# Nanobody variants against an AsnC family regulator

The target is a putative AsnC family transcriptional regulator from Nitrososphaerota.

Target sequence: MTKAFVLINTDSGLEKLVHEEIKSLNGVKAVYDLYGEYDLMVVIEQDTDKDVAEVVSWELRKVKGIRSTNTMVVAK

Starting nanobody, numbered sequentially along the chain: EVQLVESGGGVVQPGRSLRLSCAASGFDFSEYNMHWVRQAPGKGLEWIGNIFFFGVTEYNPSLKSLVTISRDDSTNTLYLQMNSLRAEDTAIYYCARGREPYEPFDLAYWGKGTLVTVSS

The two are predicted to dock like this:
């Protein structure tokens, strides 16, 4: 089981829309609103590091309104 | 049981620096995002910032230039460095932890606080 935590900034005014779209993606365990310098934190849990990378590289890239991401992968 | 104990408060002169500590026990500190929050006399809670379990920090924009948060997972200790202190920084300073591992903002566990008084 591999976990990743993705810190996201969205385009201004799209925080709620991006949150809801990411929440519906396969492989996403949770989405949290943040109140500092990042807008969202996404929790991804998958069986392998490769499956995590596919969610980050392909599924998240499909979401309109993401300005930037910062991904932290933790193997626990 | 979960315990958070702040220390390092006291009376300091304006313009000086102060480092606060928060000793954590009763849980796996390395899995939790940690926060500092303060409450000035007669005012509401003001979020200072957080440090994610993976070490990235975020700050209240109004305080960003004045504070630094750090953590030492080997000693289960959270730190707040405050610089160029002013009278308006007089407050009770709390450390806080989320309800569940990795939880960013559901601050379910709080210390009793440490009082910082900035007196000219």
């Amino acid at each position: 089981m591999t976990k990743a935590f993705v810190l996201i900034n969205t385009d201004s005014g799209l925080e709620k829309l991006v949150h809801e779209e990411i929440k519906s993606l396969n492989g996403v365990k949770a989405v949290y609103d943040l109140y500092g310098e990042y807008d969202l934190m996404v929790v991804i849990e998958q069986d392998t590091d490769k499956d995590v990378a596919e969610v980050v590289s392909w599924e998240l890239r499909k979401v309109k309104g993401i300005r930037s991401t910062n991904t932290m992968v933790v193997a626990k | 049981e979960v315990q958070l104990v702040e220390s390092g408060g006291g009376v300091v002169q304006p313009g000086r620096s102060l480092r606060l500590s928060c000793a954590a026990s009763g849980f796996d500190f390395s899995e939790y995002n940690m926060h500092w929050v303060r409450q000035a006399p007669g005012k509401g809670l003001e979020w200072i910032g957080n440090i994610f379990f993976f070490g990235v920090t975020e700050y209240n924009p109004s305080l960003k230039s004045l504070v630094t948060i750090s953590r030492d997972d080997s000693t289960n200790t959270l730190y707040l460095q405050m610089n160029s202190l002013r009278a308006e920084d007089t407050a009770i300073y709390y450390c806080a932890r989320g309800r569940e591992p990795y939880e960013p903002f559901d601050l379910a566990y709080w210390g009793k606080g440490t009082l910082v008084t900035v007196s000219s």

All structures and outcomes here are computed predictions, and none has been checked by experiment.

## Candidate 1

Q: How does Glu58Lys, in the binder's CDR2, compare with the starting template?

A: It ranks lower. The replacement reverses a charge, but neither version is placed reliably on the target, so contacts cannot explain the result. The template stays.

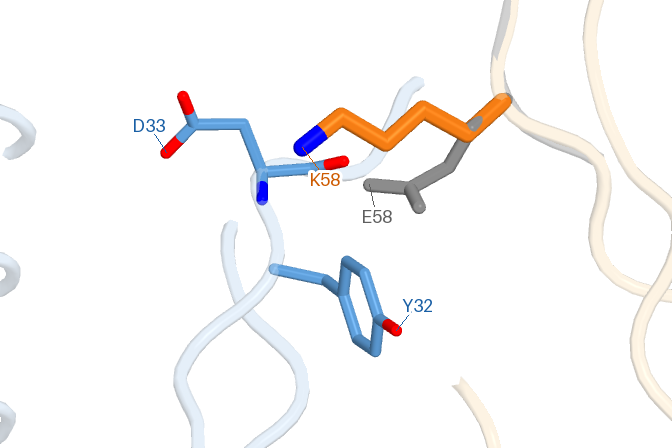
Glu58Lys near target Tyr32 and Asp33, with the old binder overlaid on the new pose (old side chain gray, new orange, target residues blue). Dashes in these pictures mark polar contacts in a single prediction; the text follows the consensus of the predictions, so the two can differ.

## Candidate 2

Q: What does Tyr102Thr do in the binder's CDR3?

A: It ranks about level and is not kept. The smaller threonine rests against target Phe5, but the template's pose is too uncertain for a comparison of contacts.

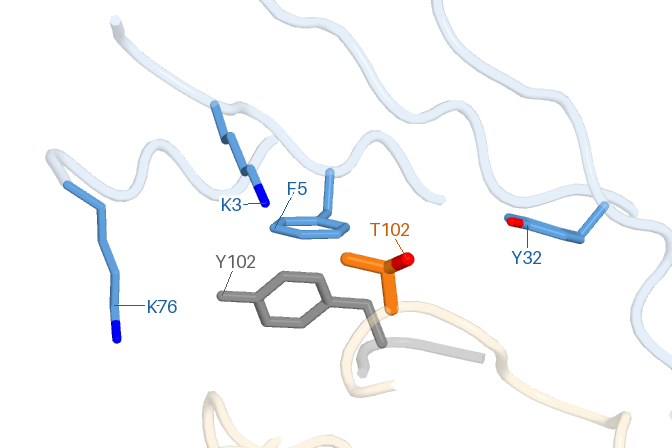
Tyr102Thr with target Lys3, Phe5, Tyr32 and Lys76.

## Candidate 3

Q: What follows from Phe53Tyr in the binder's CDR2?

A: The candidate comes out behind in the prediction, and Phe53 stays. The ring gains a hydroxyl, but without a dependable pose for either version, the cause is unclear.

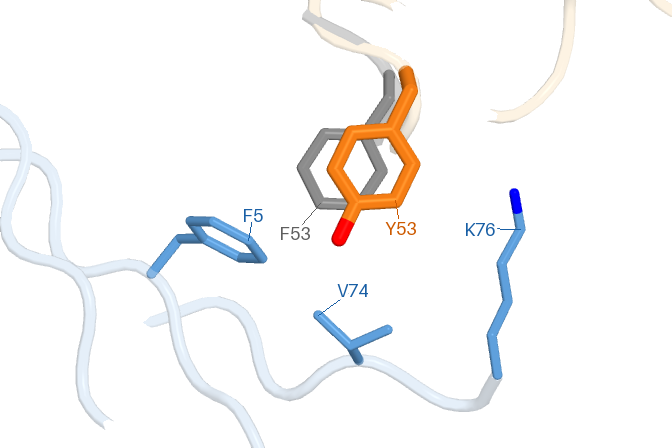
Phe53Tyr with target Phe5, Val74 and Lys76.

## Candidate 4

Q: How do Phe53Ala and Glu58Pro fare together in CDR2?

A: The pair is inferior by the score and is dropped. Alanine removes a ring, while proline removes a charge and restricts the backbone. Both poses are uncertain, and neither replacement can be singled out.

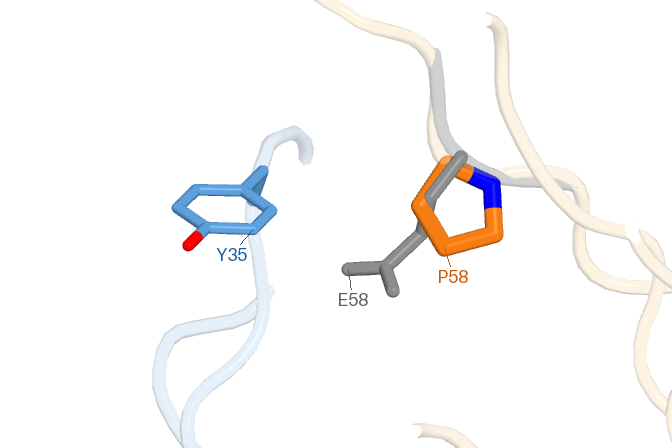
Glu58Pro near target Tyr35, with the old binder overlaid on the new pose.

## Candidate 5

Q: What happens with Glu58Asp in CDR2 and Tyr102Lys in CDR3?

A: This candidate ranks higher and becomes the template. The binder now has a credible pose, in which its Asp58 lies against target Gly36 and Tyr38 and hydrogen-bonds to the backbone of target Glu37 and Tyr38. A short acidic side chain plausibly suits this loop's backbone amides.

Binder Lys102 sits near target Lys76, a pairing of like charges with no obvious benefit. The contacts point toward Asp58, but its effect is not isolated.

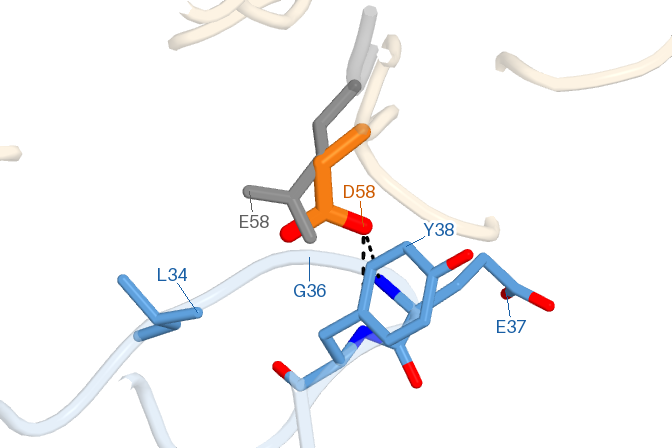
Glu58Asp with target Leu34, Gly36, Glu37 and Tyr38.

## Candidate 6

Q: Where do Phe53Trp in CDR2 and Phe105Lys in CDR3 leave the binder?

A: It comes out far behind in the prediction, so neither is kept. In the template, binder Phe53 meets target strand residues Phe5 and Val74, and binder Phe105 leans on target Tyr35. The candidate has no reliable placement. Tryptophan's bulk, lysine's charge or both could be responsible.

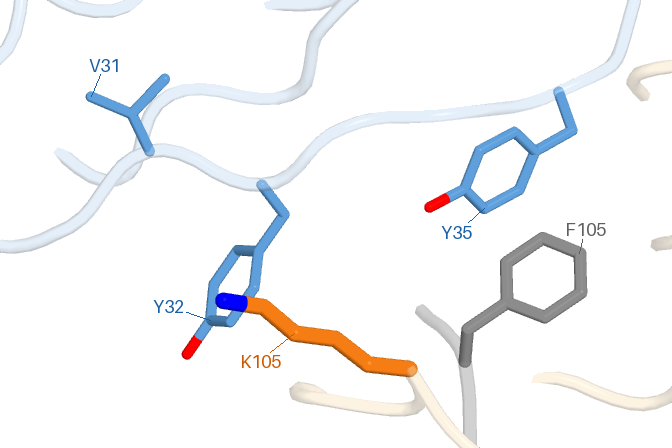
Phe105Lys overlaid on the earlier pose, with target Val31, Tyr32 and Tyr35.

## Candidate 7

Q: What does the binder replacement Phe105Asn do alone?

A: It roughly ties with the template, which keeps Phe105. Asparagine preserves the contact with target Tyr35 and adds a hydrogen bond to the backbone of target Asp33. An aromatic ring therefore seems dispensable here.

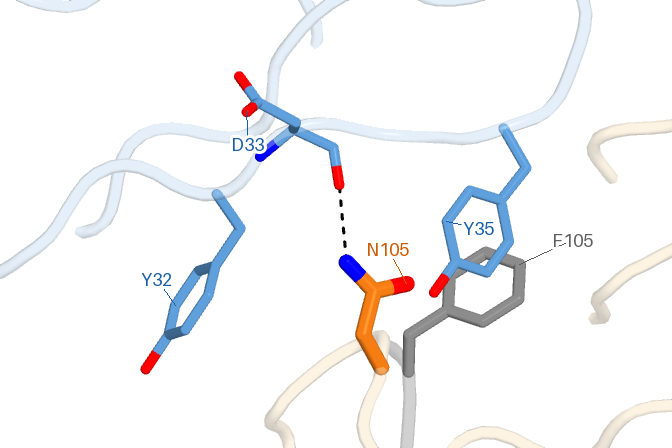
Phe105Asn with target Tyr32, Asp33 and Tyr35.

## Candidate 8

Q: How does the binder respond to Asp58Tyr?

A: It ranks far lower, and Asp58 stays. Aspartate fits against the target's Gly36 to Tyr38 loop and bonds to its backbone, whereas tyrosine leaves the pose uncertain. A large neutral ring probably cannot reproduce that close polar fit.

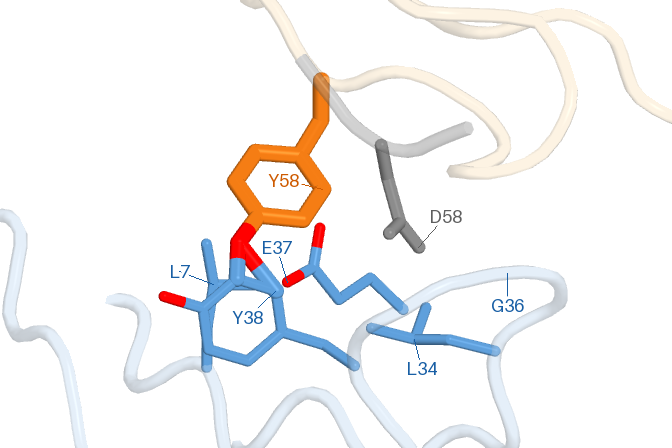
Asp58Tyr with target Leu7, Leu34, Gly36, Glu37 and Tyr38.

## Candidate 9

Q: What about Thr57Leu with Asp58Ile in CDR2?

A: The combination is far inferior by the score and is set aside. In the template, binder Thr57 only grazes target Tyr38, while its neighbour Asp58 bonds to the target backbone. Isoleucine's side chain cannot hydrogen-bond, which may explain the loss of a dependable pose, though leucine could contribute.

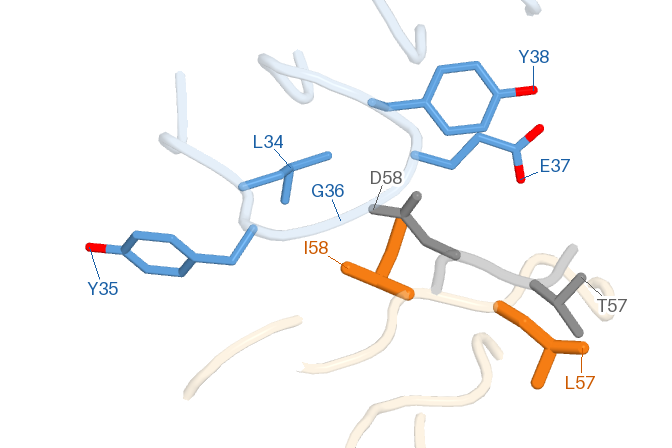
Thr57Leu and Asp58Ile with the target loop from Leu34 to Tyr38.

## Candidate 10

Q: How does the binder fare with both Asp58Tyr and Lys102Gln?

A: It falls far behind in the prediction, and the template stands. Glutamine removes the positive charge near target Lys76, but aspartate's bonds to the target loop are also lost, and the placement becomes unreliable. Asp58Tyr alone produces a large drop, so glutamine need not be at fault.

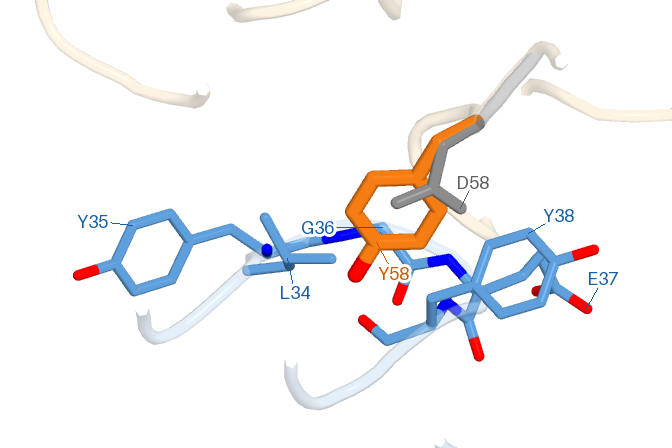
Asp58Tyr overlaid on the earlier pose, with target Leu34 to Tyr38.

## Candidate 11

Q: What comes of Val56Ile in CDR2 and Glu103Ser in CDR3?

A: The pair ranks lower and is not kept. Binder Ile56 touches target Leu7, Tyr38 and Met72, just as valine does. Binder Glu103 contacts and hydrogen-bonds to target Tyr32, whereas the shorter serine finds no lasting partner. That loss is a plausible cause, but isoleucine's extra bulk cannot be excluded.

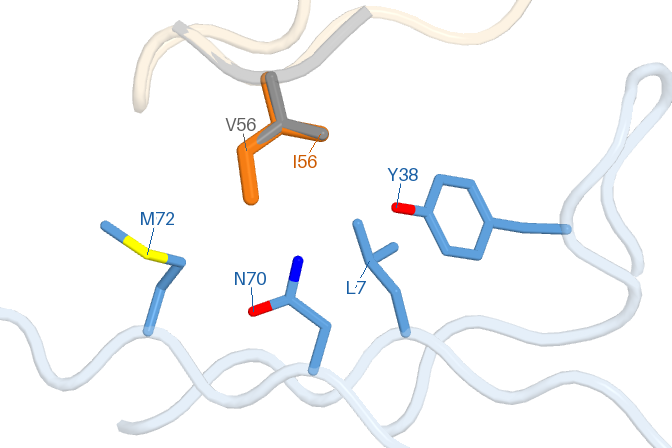
Val56Ile with target Leu7, Tyr38, Asn70 and Met72.

## Candidate 12

Q: What is the effect of Tyr59Gly in CDR2?

A: By the score it is far inferior, and the template is unchanged. Binder Tyr59 forms a backbone-to-backbone hydrogen bond with target Glu37. Glycine could in principle do the same, yet the pose becomes uncertain. Its flexibility may unsettle the binder segment that also carries Asp58.

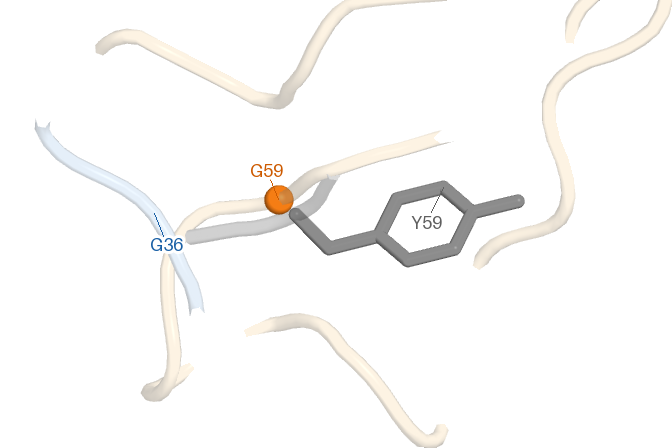
Tyr59Gly overlaid on the earlier pose, with target Gly36.

## Candidate 13

Q: How do the binder replacements Tyr59Arg and Lys102Phe perform together?

A: They come out ahead in the prediction, and both enter the template. Binder Arg59 keeps the backbone pairing with target Glu37 and adds close contact, further hydrogen bonding and a salt bridge to it. Binder Lys64 loses its own salt bridge to that residue.

Binder Phe102 settles against target Phe5 and removes the like charge near target Lys76. Both changes look chemically favorable, so the credit cannot be assigned.

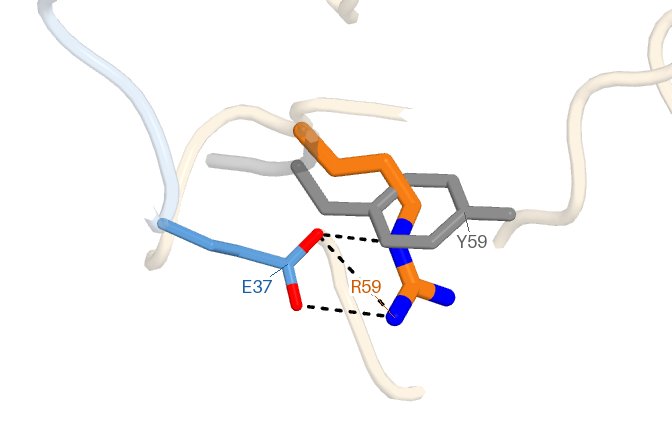
Tyr59Arg with target Glu37.

## Candidate 14

Q: What happens when CDR2 takes Phe52Tyr and Arg59Gln?

A: The candidate ranks far lower and is dropped. In the template, binder Phe52 nestles among target Leu7, Leu34 and Met41, a hydrophobic patch where a hydroxyl may be hard to bury. Neutral glutamine also cannot form arginine's salt bridge with target Glu37. Either change could explain why no trustworthy pose emerges.

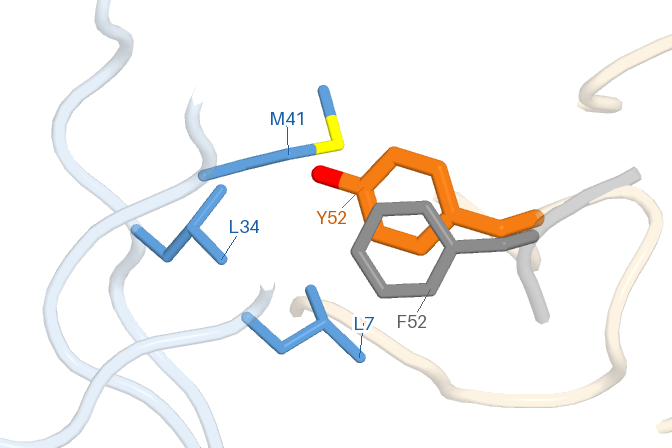
Phe52Tyr with target Leu7, Leu34 and Met41.

## Candidate 15

Q: How does Asp58Tyr fare in the template carrying Arg59 and Phe102?

A: It lands far behind in the prediction, so aspartate remains. Binder Asp58 is close to the like charge of target Glu37, yet tyrosine leaves the binder without a reliable placement. Aspartate's fit and its bonds to the target backbone apparently outweigh any repulsion.

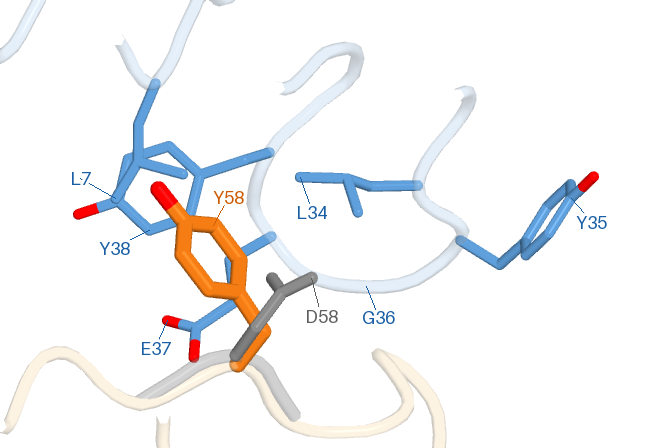
Asp58Tyr overlaid on the earlier pose, with target Leu7 and Leu34 to Tyr38.

## Candidate 16

Q: What does Phe53Tyr do in the current template?

A: It is inferior by the score and is not kept. Either ring contacts target Phe5 and Val74. Nearby, binder Phe54 loses contact with target Leu7, while binder Val56 gains contact with target Met72. The hydroxyl may suit this nonpolar surface poorly and shift the neighbouring side chains.

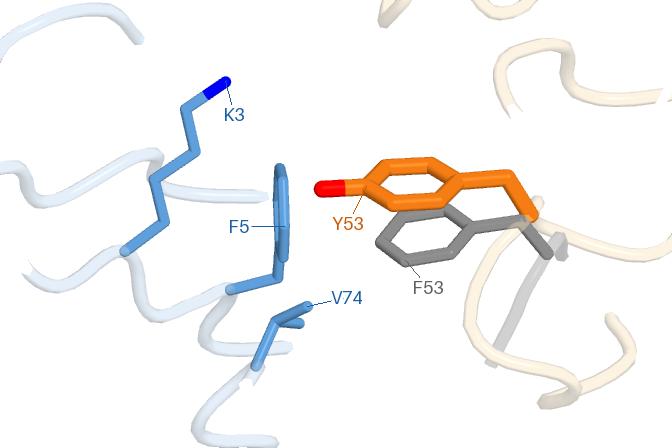
Phe53Tyr with target Lys3, Phe5 and Val74.

## Candidate 17

Q: How does Phe105Asn fare alongside the binder's Arg59 and Phe102?

A: It is superior by the score and joins the template. The binder trades ring contacts with target Leu34 and Tyr35 for a hydrogen bond to the backbone of target Asp33. The same replacement only ties in candidate 7, despite making that bond, so its value seems to depend on the rest of the binder.

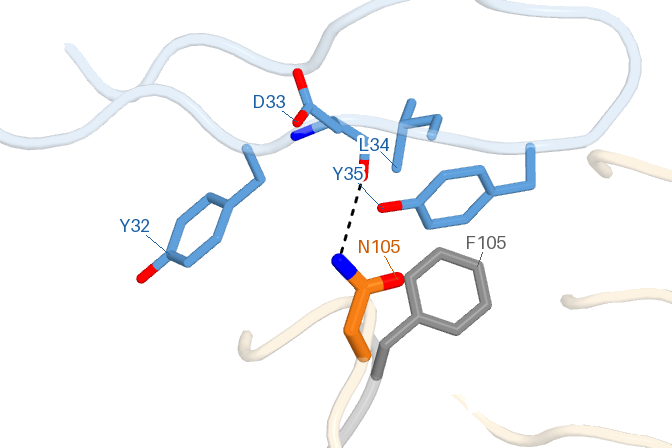
Phe105Asn with target Tyr32, Asp33, Leu34 and Tyr35.

## Candidate 18

Q: What results from Phe53Gly in the binder?

A: It ranks far lower, and Phe53 stays. Glycine makes no persistent target contact, giving up the ring's hold on target Phe5 and Val74. Binder Val56 gains contact with target Met72, which apparently cannot make up for the lost hydrophobic packing.

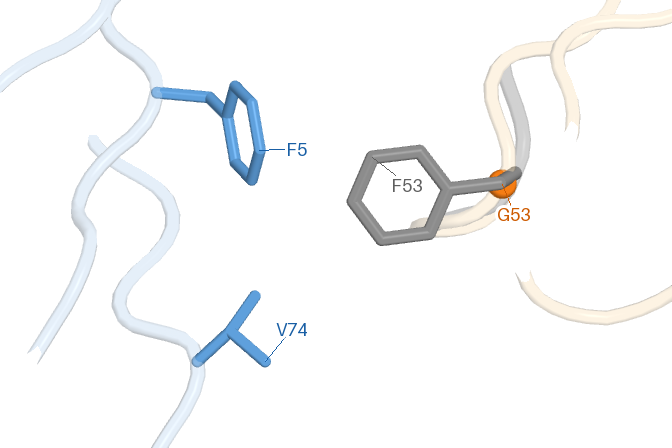
Phe53Gly with target Phe5 and Val74.

## The best design and what the target favors

Candidate 17 is the best overall and comes out far ahead of the start in the prediction, with a confidently modelled interface. It carries Glu58Asp, Tyr59Arg, Tyr102Phe and Phe105Asn.

Final sequence: EVQLVESGGGVVQPGRSLRLSCAASGFDFSEYNMHWVRQAPGKGLEWIGNIFFFGVTDRNPSLKSLVTISRDDSTNTLYLQMNSLRAEDTAIYYCARGREPFEPNDLAYWGKGTLVTVSS

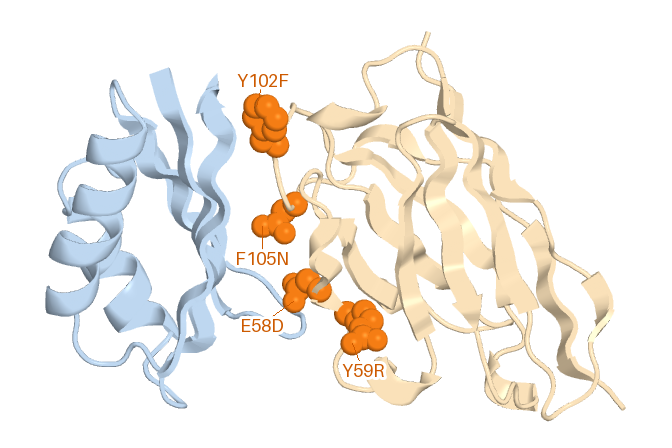
The final complex, with the target pale blue, the binder pale orange and side chains that differ from the start as orange spheres.

The predictions favor hydrophobic side chains over the target's strands. Binder Phe52, Phe53, Phe54, Val56 and Phe102 together cover target Phe5, Leu7, Met41, Met72 and Val74, while binder Glu103 and Pro104 meet target Tyr32.

Along the target's Asp33 to Tyr38 stretch, they favor well-placed polar groups on the binder: a short aspartate at 58 for the loop backbone, arginine at 59 for target Glu37 and, in this setting, asparagine at 105 for the backbone of target Asp33. Binder framework residues Trp47, Pro61 and Lys64 add contacts to the loop.

The predictions disfavor tyrosine at binder positions 53 and 58, and glycine at 53 and 59. Paired replacements also suggest, less firmly, avoiding a hydroxyl at 52, a hydrophobic side chain at 58 and a short one at 103.